Side-chain substitutions in a nanobody designed against pyridoxamine 5'-phosphate oxidase

The target was pyridoxamine 5'-phosphate oxidase from Streptomyces, with the sequence: MTETEADPHTEPAPPRGGPERKRHVLDRLAKEHDAWVATASSDGEPCLVPLSFVWDRGTLLMCTRRTNPTALNLTPGGPAVVTLDATRDVVHIEGTAVLEEGSGLDPASADAFAAALGWDPRDRKSWVYLRVTPHTVKSWREVNELAGRELMREGNWLV

The starting nanobody, numbered sequentially and not by an antibody scheme, was: DVQLVESGGGLVQPGGSLRLSCAASGFTFSSYTMGWFRQAPGKEREFIGAISSSGGSTYYAISERGRFTISRDNSKNTLYLQMNSLRPEDTAVYYCAATRLALEMGKDIEVYAYWGQGTLVTVSS

Co-folded model of the target and the binder:
Amino acid sequence: MTETEADPHTEPAPPRGGPERKRHVLDRLAKEHDAWVATASSDGEPCLVPLSFVWDRGTLLMCTRRTNPTALNLTPGGPAVVTLDATRDVVHIEGTAVLEEGSGLDPASADAFAAALGWDPRDRKSWVYLRVTPHTVKSWREVNELAGRELMREGNWLV
Amino acid sequence: DVQLVESGGGLVQPGGSLRLSCAASGFTFSSYTMGWFRQAPGKEREFIGAISSSGGSTYYAISERGRFTISRDNSKNTLYLQMNSLRPEDTAVYYCAATRLALEMGKDIEVYAYWGQGTLVTVSS
Repeated sequence: MTETEADPHTEPAPPRGGPERKRHVLDRLAKEHDAWVATASSDGEPCLVPLSFVWDRGTLLMCTRRTNPTALNLTPGGPAVVTLDATRDVVHIEGTAVLEEGSGLDPASADAFAAALGWDPRDRKSWVYLRVTPHTVKSWREVNELAGRELMREGNWLV
Repeated sequence: DVQLVESGGGLVQPGGSLRLSCAASGFTFSSYTMGWFRQAPGKEREFIGAISSSGGSTYYAISERGRFTISRDNSKNTLYLQMNSLRPEDTAVYYCAATRLALEMGKDIEVYAYWGQGTLVTVSS
């Protein structure tokens, strides 16, 4: 909507409460498998790429080639920011990411990844998993949801 | 069963154009990133380009940008490759392939779970 027009028939829906937002976020994480992932080099050079993921026991399990900048930036592990698609239905996740080898990964996690994505990298030497453990989760749709957007703080759901 | 079937290959003169199709069945086409690859005789299979599951984004190998256009029609479960300004070095078997992974991953041949049998394109006078 432009600032020069008023449309009384497009008023934003009432803001969702915290429990409803959490439910919506968890539903999206369970159903969707693509996200934008931001990392940075030790010099602060940003990297933003789309990666496929599964929501696995409260974390995001993803996969990339060892030589890709995302993997290099997480050697050793470090901060990552993850956002789902849709800038008007925001799911913004800040967390700590670590690389995990397929040989050290819980087989149930590797199985879940393979089932969701139809592709199984656990035995491929050129590939490594990455796991983002969320510490901050924010969700909002319109500007009337900016208040209350923080759903997780310091790794604990607030709702 | 999953099937990918390429068609539209054939003999074409240098400078000509050709449109390849890839008919998909046995999986939810609209959930997959689709890629085109080719293999010239005696060469490794090489990436041409890929298109996101929605069709909203494409990614091309640098050498092919501007001559080839990838599109898809999710209502028909069909992937397309429009090839223009063809050259003898474009002679190859052309393959379509499918992956559930994101478009950026689609340049990597290792991520593709499903492959077609290929269609031969010969560019010769």

All structures and binding changes described here were predicted by computation, and none was measured.

The first step combined L101Y, E110Q and V111T in the nanobody's CDR3 loop. The starting design could not be placed reliably on the target, so the old residues had no assignable contacts. The variant came out behind in the prediction. Its placement was also uncertain, leaving the loss unexplained.

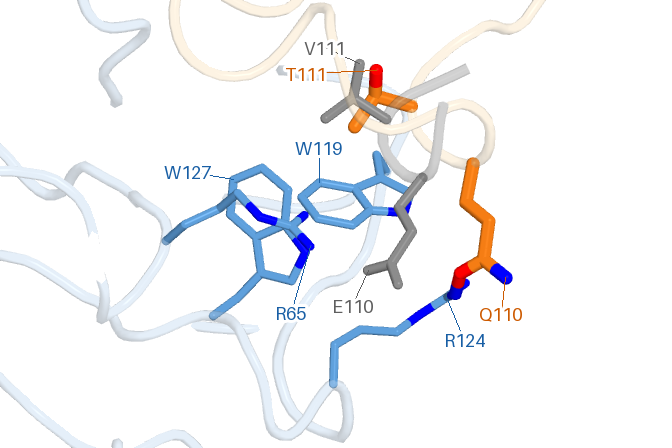
Nanobody substitutions E110Q and V111T (old side chains gray, new ones orange) with target R65, W119, R124 and W127 (blue). Only one of the repeated predictions is pictured each time, with dashes for its possible hydrogen bonds; the text counts only contacts that most of the models share.

The second step, again from the starting design, used E110M to replace an acid of unknown contacts with a flexible hydrophobic residue. Predicted binding was reduced. No dependable binding mode emerged, and the starting design remained the current lead.

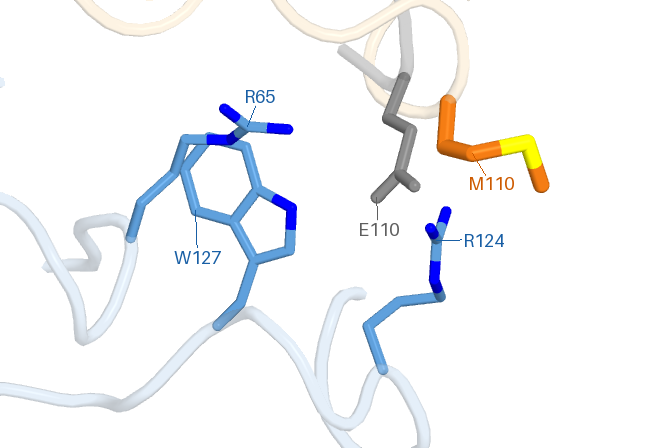
E110M with target R65, R124 and W127.

The third step joined S53K in CDR2 with M105L and A113P in CDR3, all at positions without known partners. The result was a large predicted gain, and this variant became the current lead. It adopted a defined pose in which nanobody K53 formed a salt bridge with target D34, L105 nestled against target L51, C63, T64 and W127, and P113 only grazed target G118. The charge pair and the hydrophobic packing plausibly anchored the two loops, although the credit could not be divided among the substitutions.

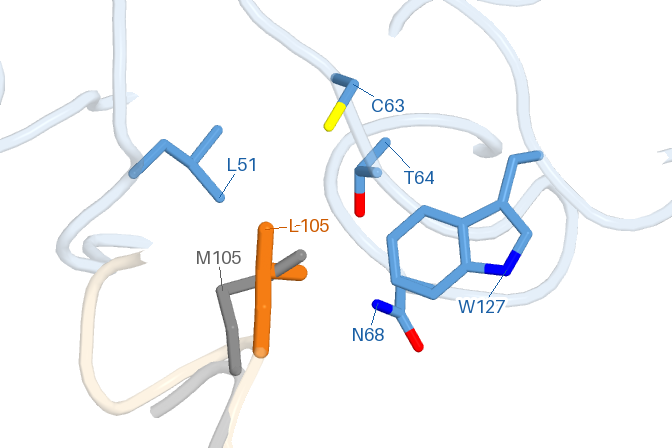
M105L with target L51, C63, T64, N68 and W127.

Next, L105F enlarged the leucine lying against target L51, C63, T64 and W127. This variant ranked lower than the current lead. The phenylalanine no longer touched C63, while nanobody A102 lost its packing with target L51 and D108 its packing with target W127, which nanobody E110 now leaned on. The rigid ring probably fitted this site less well and displaced its neighbours.

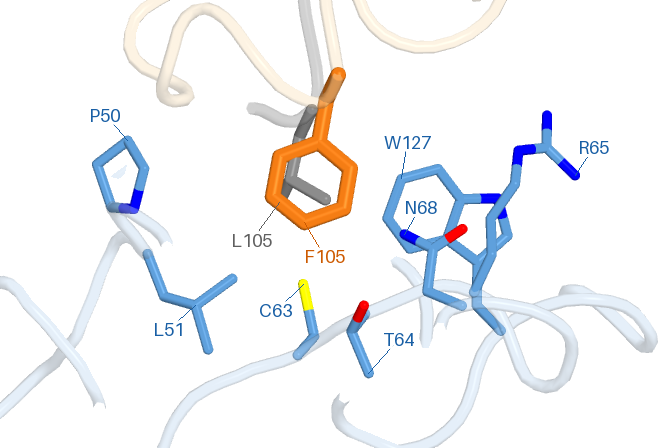
L105F with target residues including L51, C63, T64 and W127.

K53P replaced the CDR2 lysine that paired with target D34. Predicted binding was greatly reduced. Proline made only marginal contact with the aspartate and could not form a salt bridge. This suggested that the positive charge mattered, though proline may also have distorted the loop.

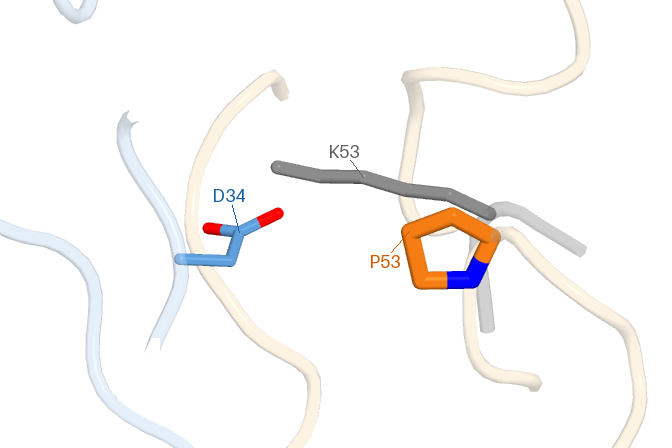
K53P with target D34.

R100H altered the CDR3 arginine that rested on L117, in a target helix. The variant was a poorer predicted binder. Histidine still touched L117, so the contacts did not explain the difference, but arginine's reach or charge may have contributed.

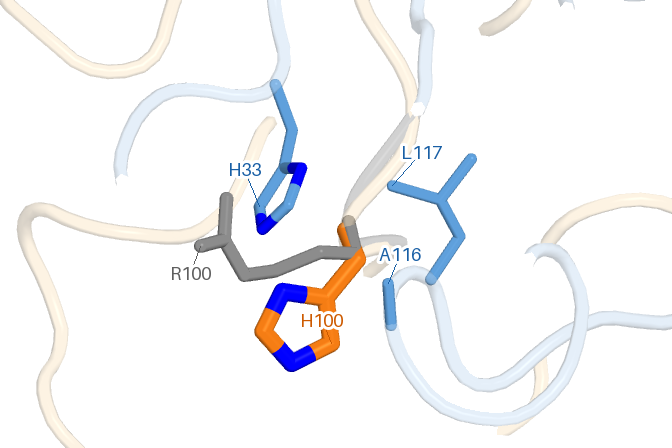
R100H with target H33, A116 and L117.

The seventh step combined R100L, E104W and E110M. In the current lead, R100 touched target L117 and E104 lay against target V49 and P50. E110 formed salt bridges with target R65 and R124, a backbone hydrogen bond to W119 and a hydrogen bond to W127. The variant came out far behind in the prediction and could no longer be placed with confidence. Removing the E110 carboxylate from between two arginines was a likely cause, but its effect was not isolated.

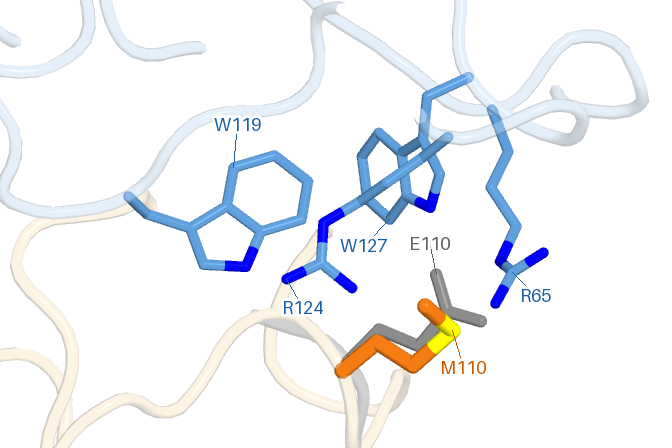
E110M, with the variant laid onto the earlier design's pose, beside target R65, W119, R124 and W127.

R100I put a branched hydrophobic residue in place of the arginine on target L117. It brought a predicted loss. Isoleucine kept the contact, which suggested that hydrophobic packing on this leucine was not all that arginine supplied.

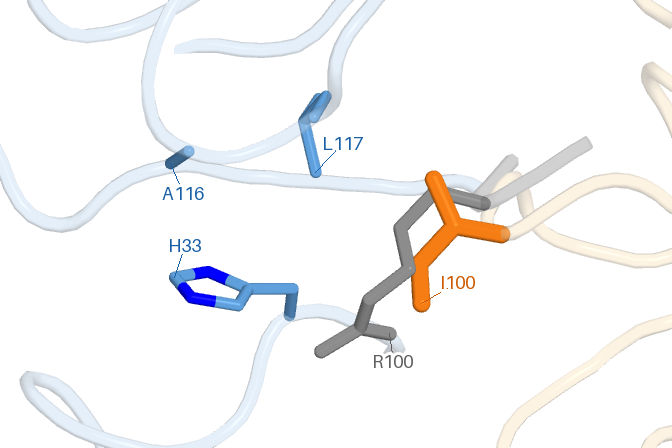
R100I with target H33, A116 and L117.

The ninth step introduced T33P in CDR1 together with E110D and V111S in CDR3. T33 had no persistent target contact, E110 bridged target R65 and R124, and V111 sat against target W119 and W127. A large predicted loss followed, and the pose became uncertain. Aspartate retained the charge but may have been too short to reach both arginines. Alternatively, proline may have disturbed CDR1, and the combined change could not distinguish these explanations.

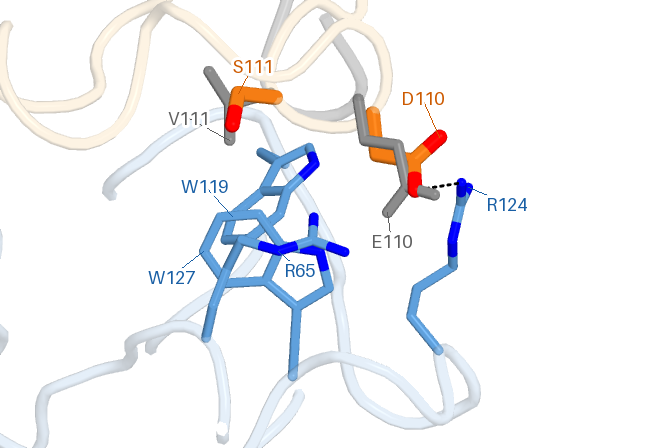
E110D and V111S with target R65, W119, R124 and W127.

A102V enlarged a CDR3 alanine that lay along a target strand, touching P50 and L51 and forming a backbone hydrogen bond to S52. Predicted binding was improved, and the substitution was carried into the current lead. Valine preserved those interactions and also reached target D34, although nanobody L105 lost contact with target L51. The added methyl groups probably filled spare room without pushing the backbone off the strand.

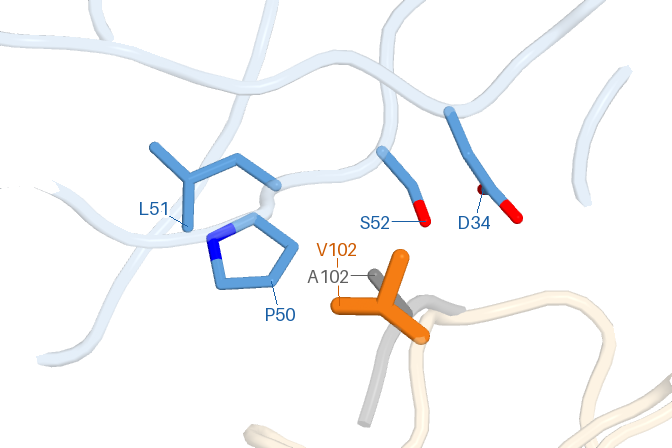
A102V with target D34, P50, L51 and S52.

V111Y placed an aromatic ring where valine had met target W119 and W127. The variant ranked lower. Tyrosine touched both tryptophans, but the salt bridge between nanobody E110 and target R65 disappeared, suggesting that the extra bulk had shifted the adjacent glutamate.

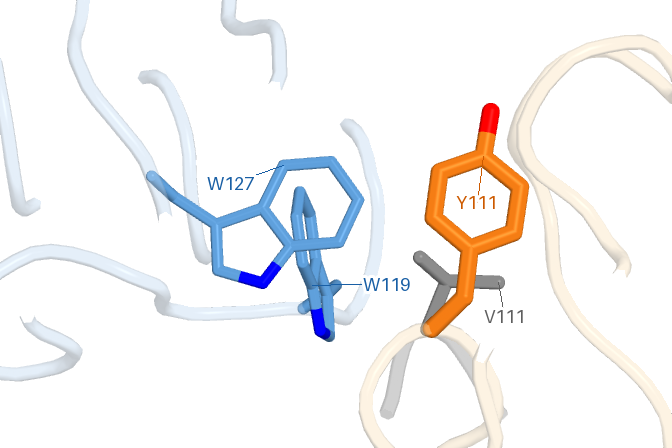
V111Y with target W119 and W127.

R100P exchanged the arginine beside target L117 for proline. This made a far poorer predicted binder, even though proline touched both L117 and G118 of the target. The contacts did not account for the loss, which may have reflected a constrained CDR3 backbone as well as the missing arginine.

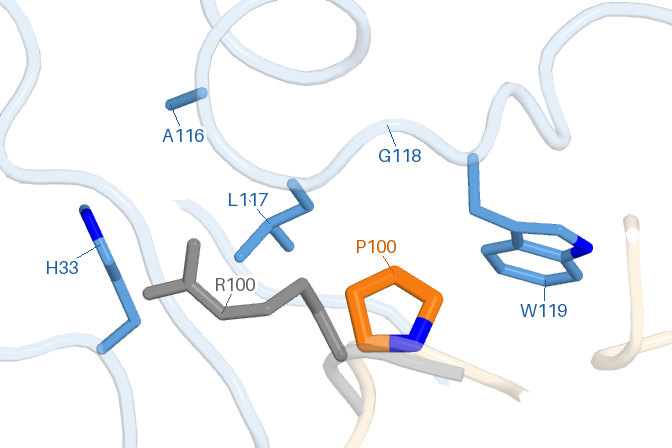
R100P with target H33, A116, L117, G118 and W119.

V102L lengthened the valine that touched target D34, P50 and L51 and hydrogen-bonded to target S52. The variant fell far behind in the prediction. Leucine retained D34 and P50 but lost L51 and the backbone hydrogen bond, while packing on target W127 was lost by nanobody L105 and gained by E110. Leucine apparently exceeded the space that valine had filled and lifted the loop from the strand.

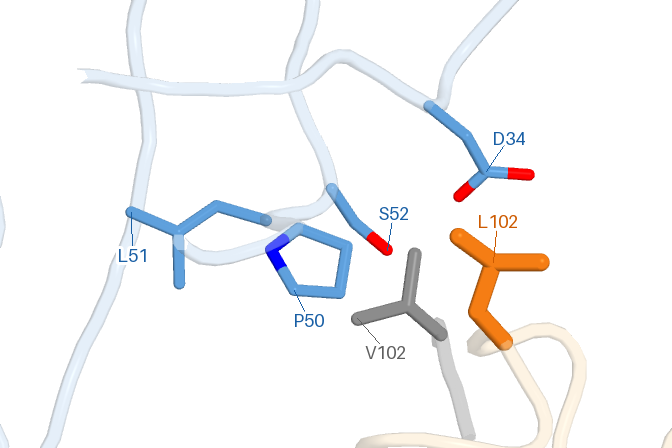
V102L with target D34, P50, L51 and S52.

E104F replaced a CDR3 glutamate that, in the current lead, touched only target P50. The variant came out ahead in the prediction and took over as the current lead. Phenylalanine spread across target V49, P50 and L51, and nanobody L105 regained its contact with L51. This nonpolar stretch of strand probably suited an aromatic ring better than a carboxylate, which is costly to remove from water.

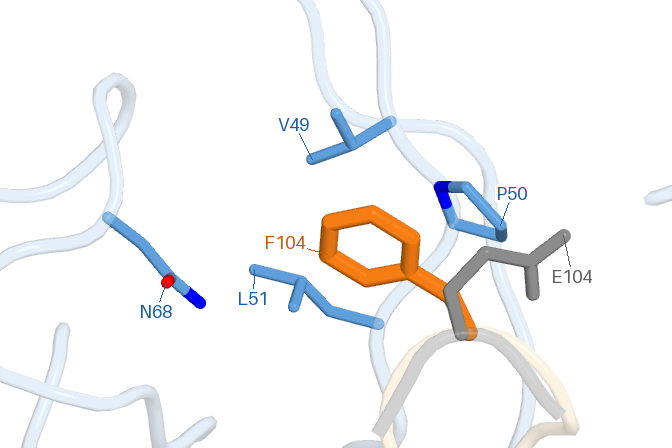
E104F with target V49, P50, L51 and N68.

R100V set a short, branched side chain in place of the arginine against target L117. Predicted binding was reduced. As with histidine, isoleucine and proline, the L117 contact survived, so any advantage from arginine's length or charge remained an inference.

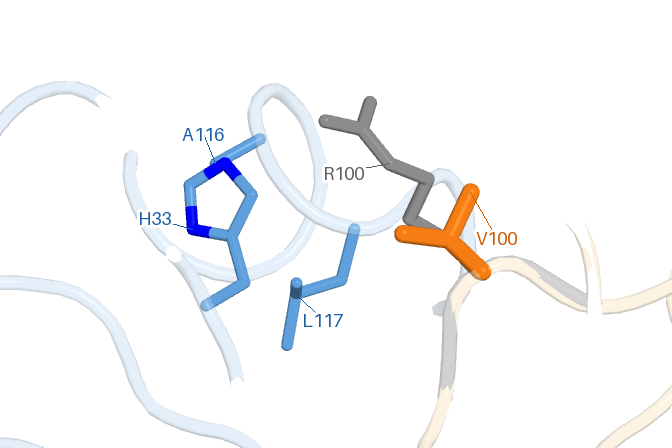
R100V with target H33, A116 and L117.

V111S exchanged the valine against target W119 and W127 for a small polar residue. Predicted binding was essentially unchanged, and the current lead was retained. Serine only brushed the tryptophans, nanobody E110 gained packing on target W127, and nanobody L101 lost contact with target S52. The valine's packing therefore seemed dispensable or readily compensated, making V111S an unlikely sole cause of the loss in the ninth step.

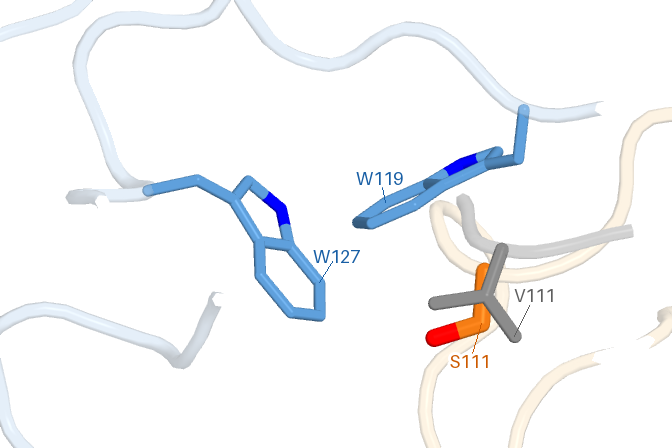
V111S with target W119 and W127.

The best design overall carried S53K, A102V, E104F, M105L and A113P. It ranked far higher than the starting nanobody and had a confidently predicted interface. Its sequence was: DVQLVESGGGLVQPGGSLRLSCAASGFTFSSYTMGWFRQAPGKEREFIGAISKSGGSTYYAISERGRFTISRDNSKNTLYLQMNSLRPEDTAVYYCAATRLVLFLGKDIEVYPYWGQGTLVTVSS

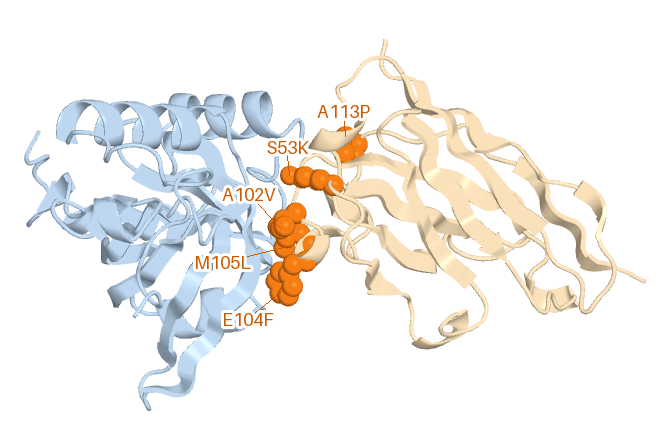
The final complex, with the target pale blue, the nanobody pale orange and side chains that differ from the start as orange spheres.

Taken together, the predictions favored a closely fitted hydrophobic CDR3 flanked by charge pairs. Along the target strand from V49 to S52, they preferred valine at nanobody position 102, with its backbone hydrogen bond intact, and phenylalanine at 104. Leucine suited position 105, between target L51 and W127. Nanobody L101 added packing on target S52, L117 and W119, although it was never varied alone. The favored design also placed a lysine at 53 opposite target D34, an aspartate at 108 opposite target R65, and a glutamate at 110 reaching target R65 and R124, with the case for the two acids resting mainly on their modelled contacts.

Arginine was preferred at nanobody position 100 over every replacement tried, whereas 111 accepted either valine or serine. The predictions disfavored extra bulk in the form of leucine at 102, phenylalanine at 105 or tyrosine at 111, as well as proline at 53 or 100 and combinations that shortened or neutralized the glutamate at 110.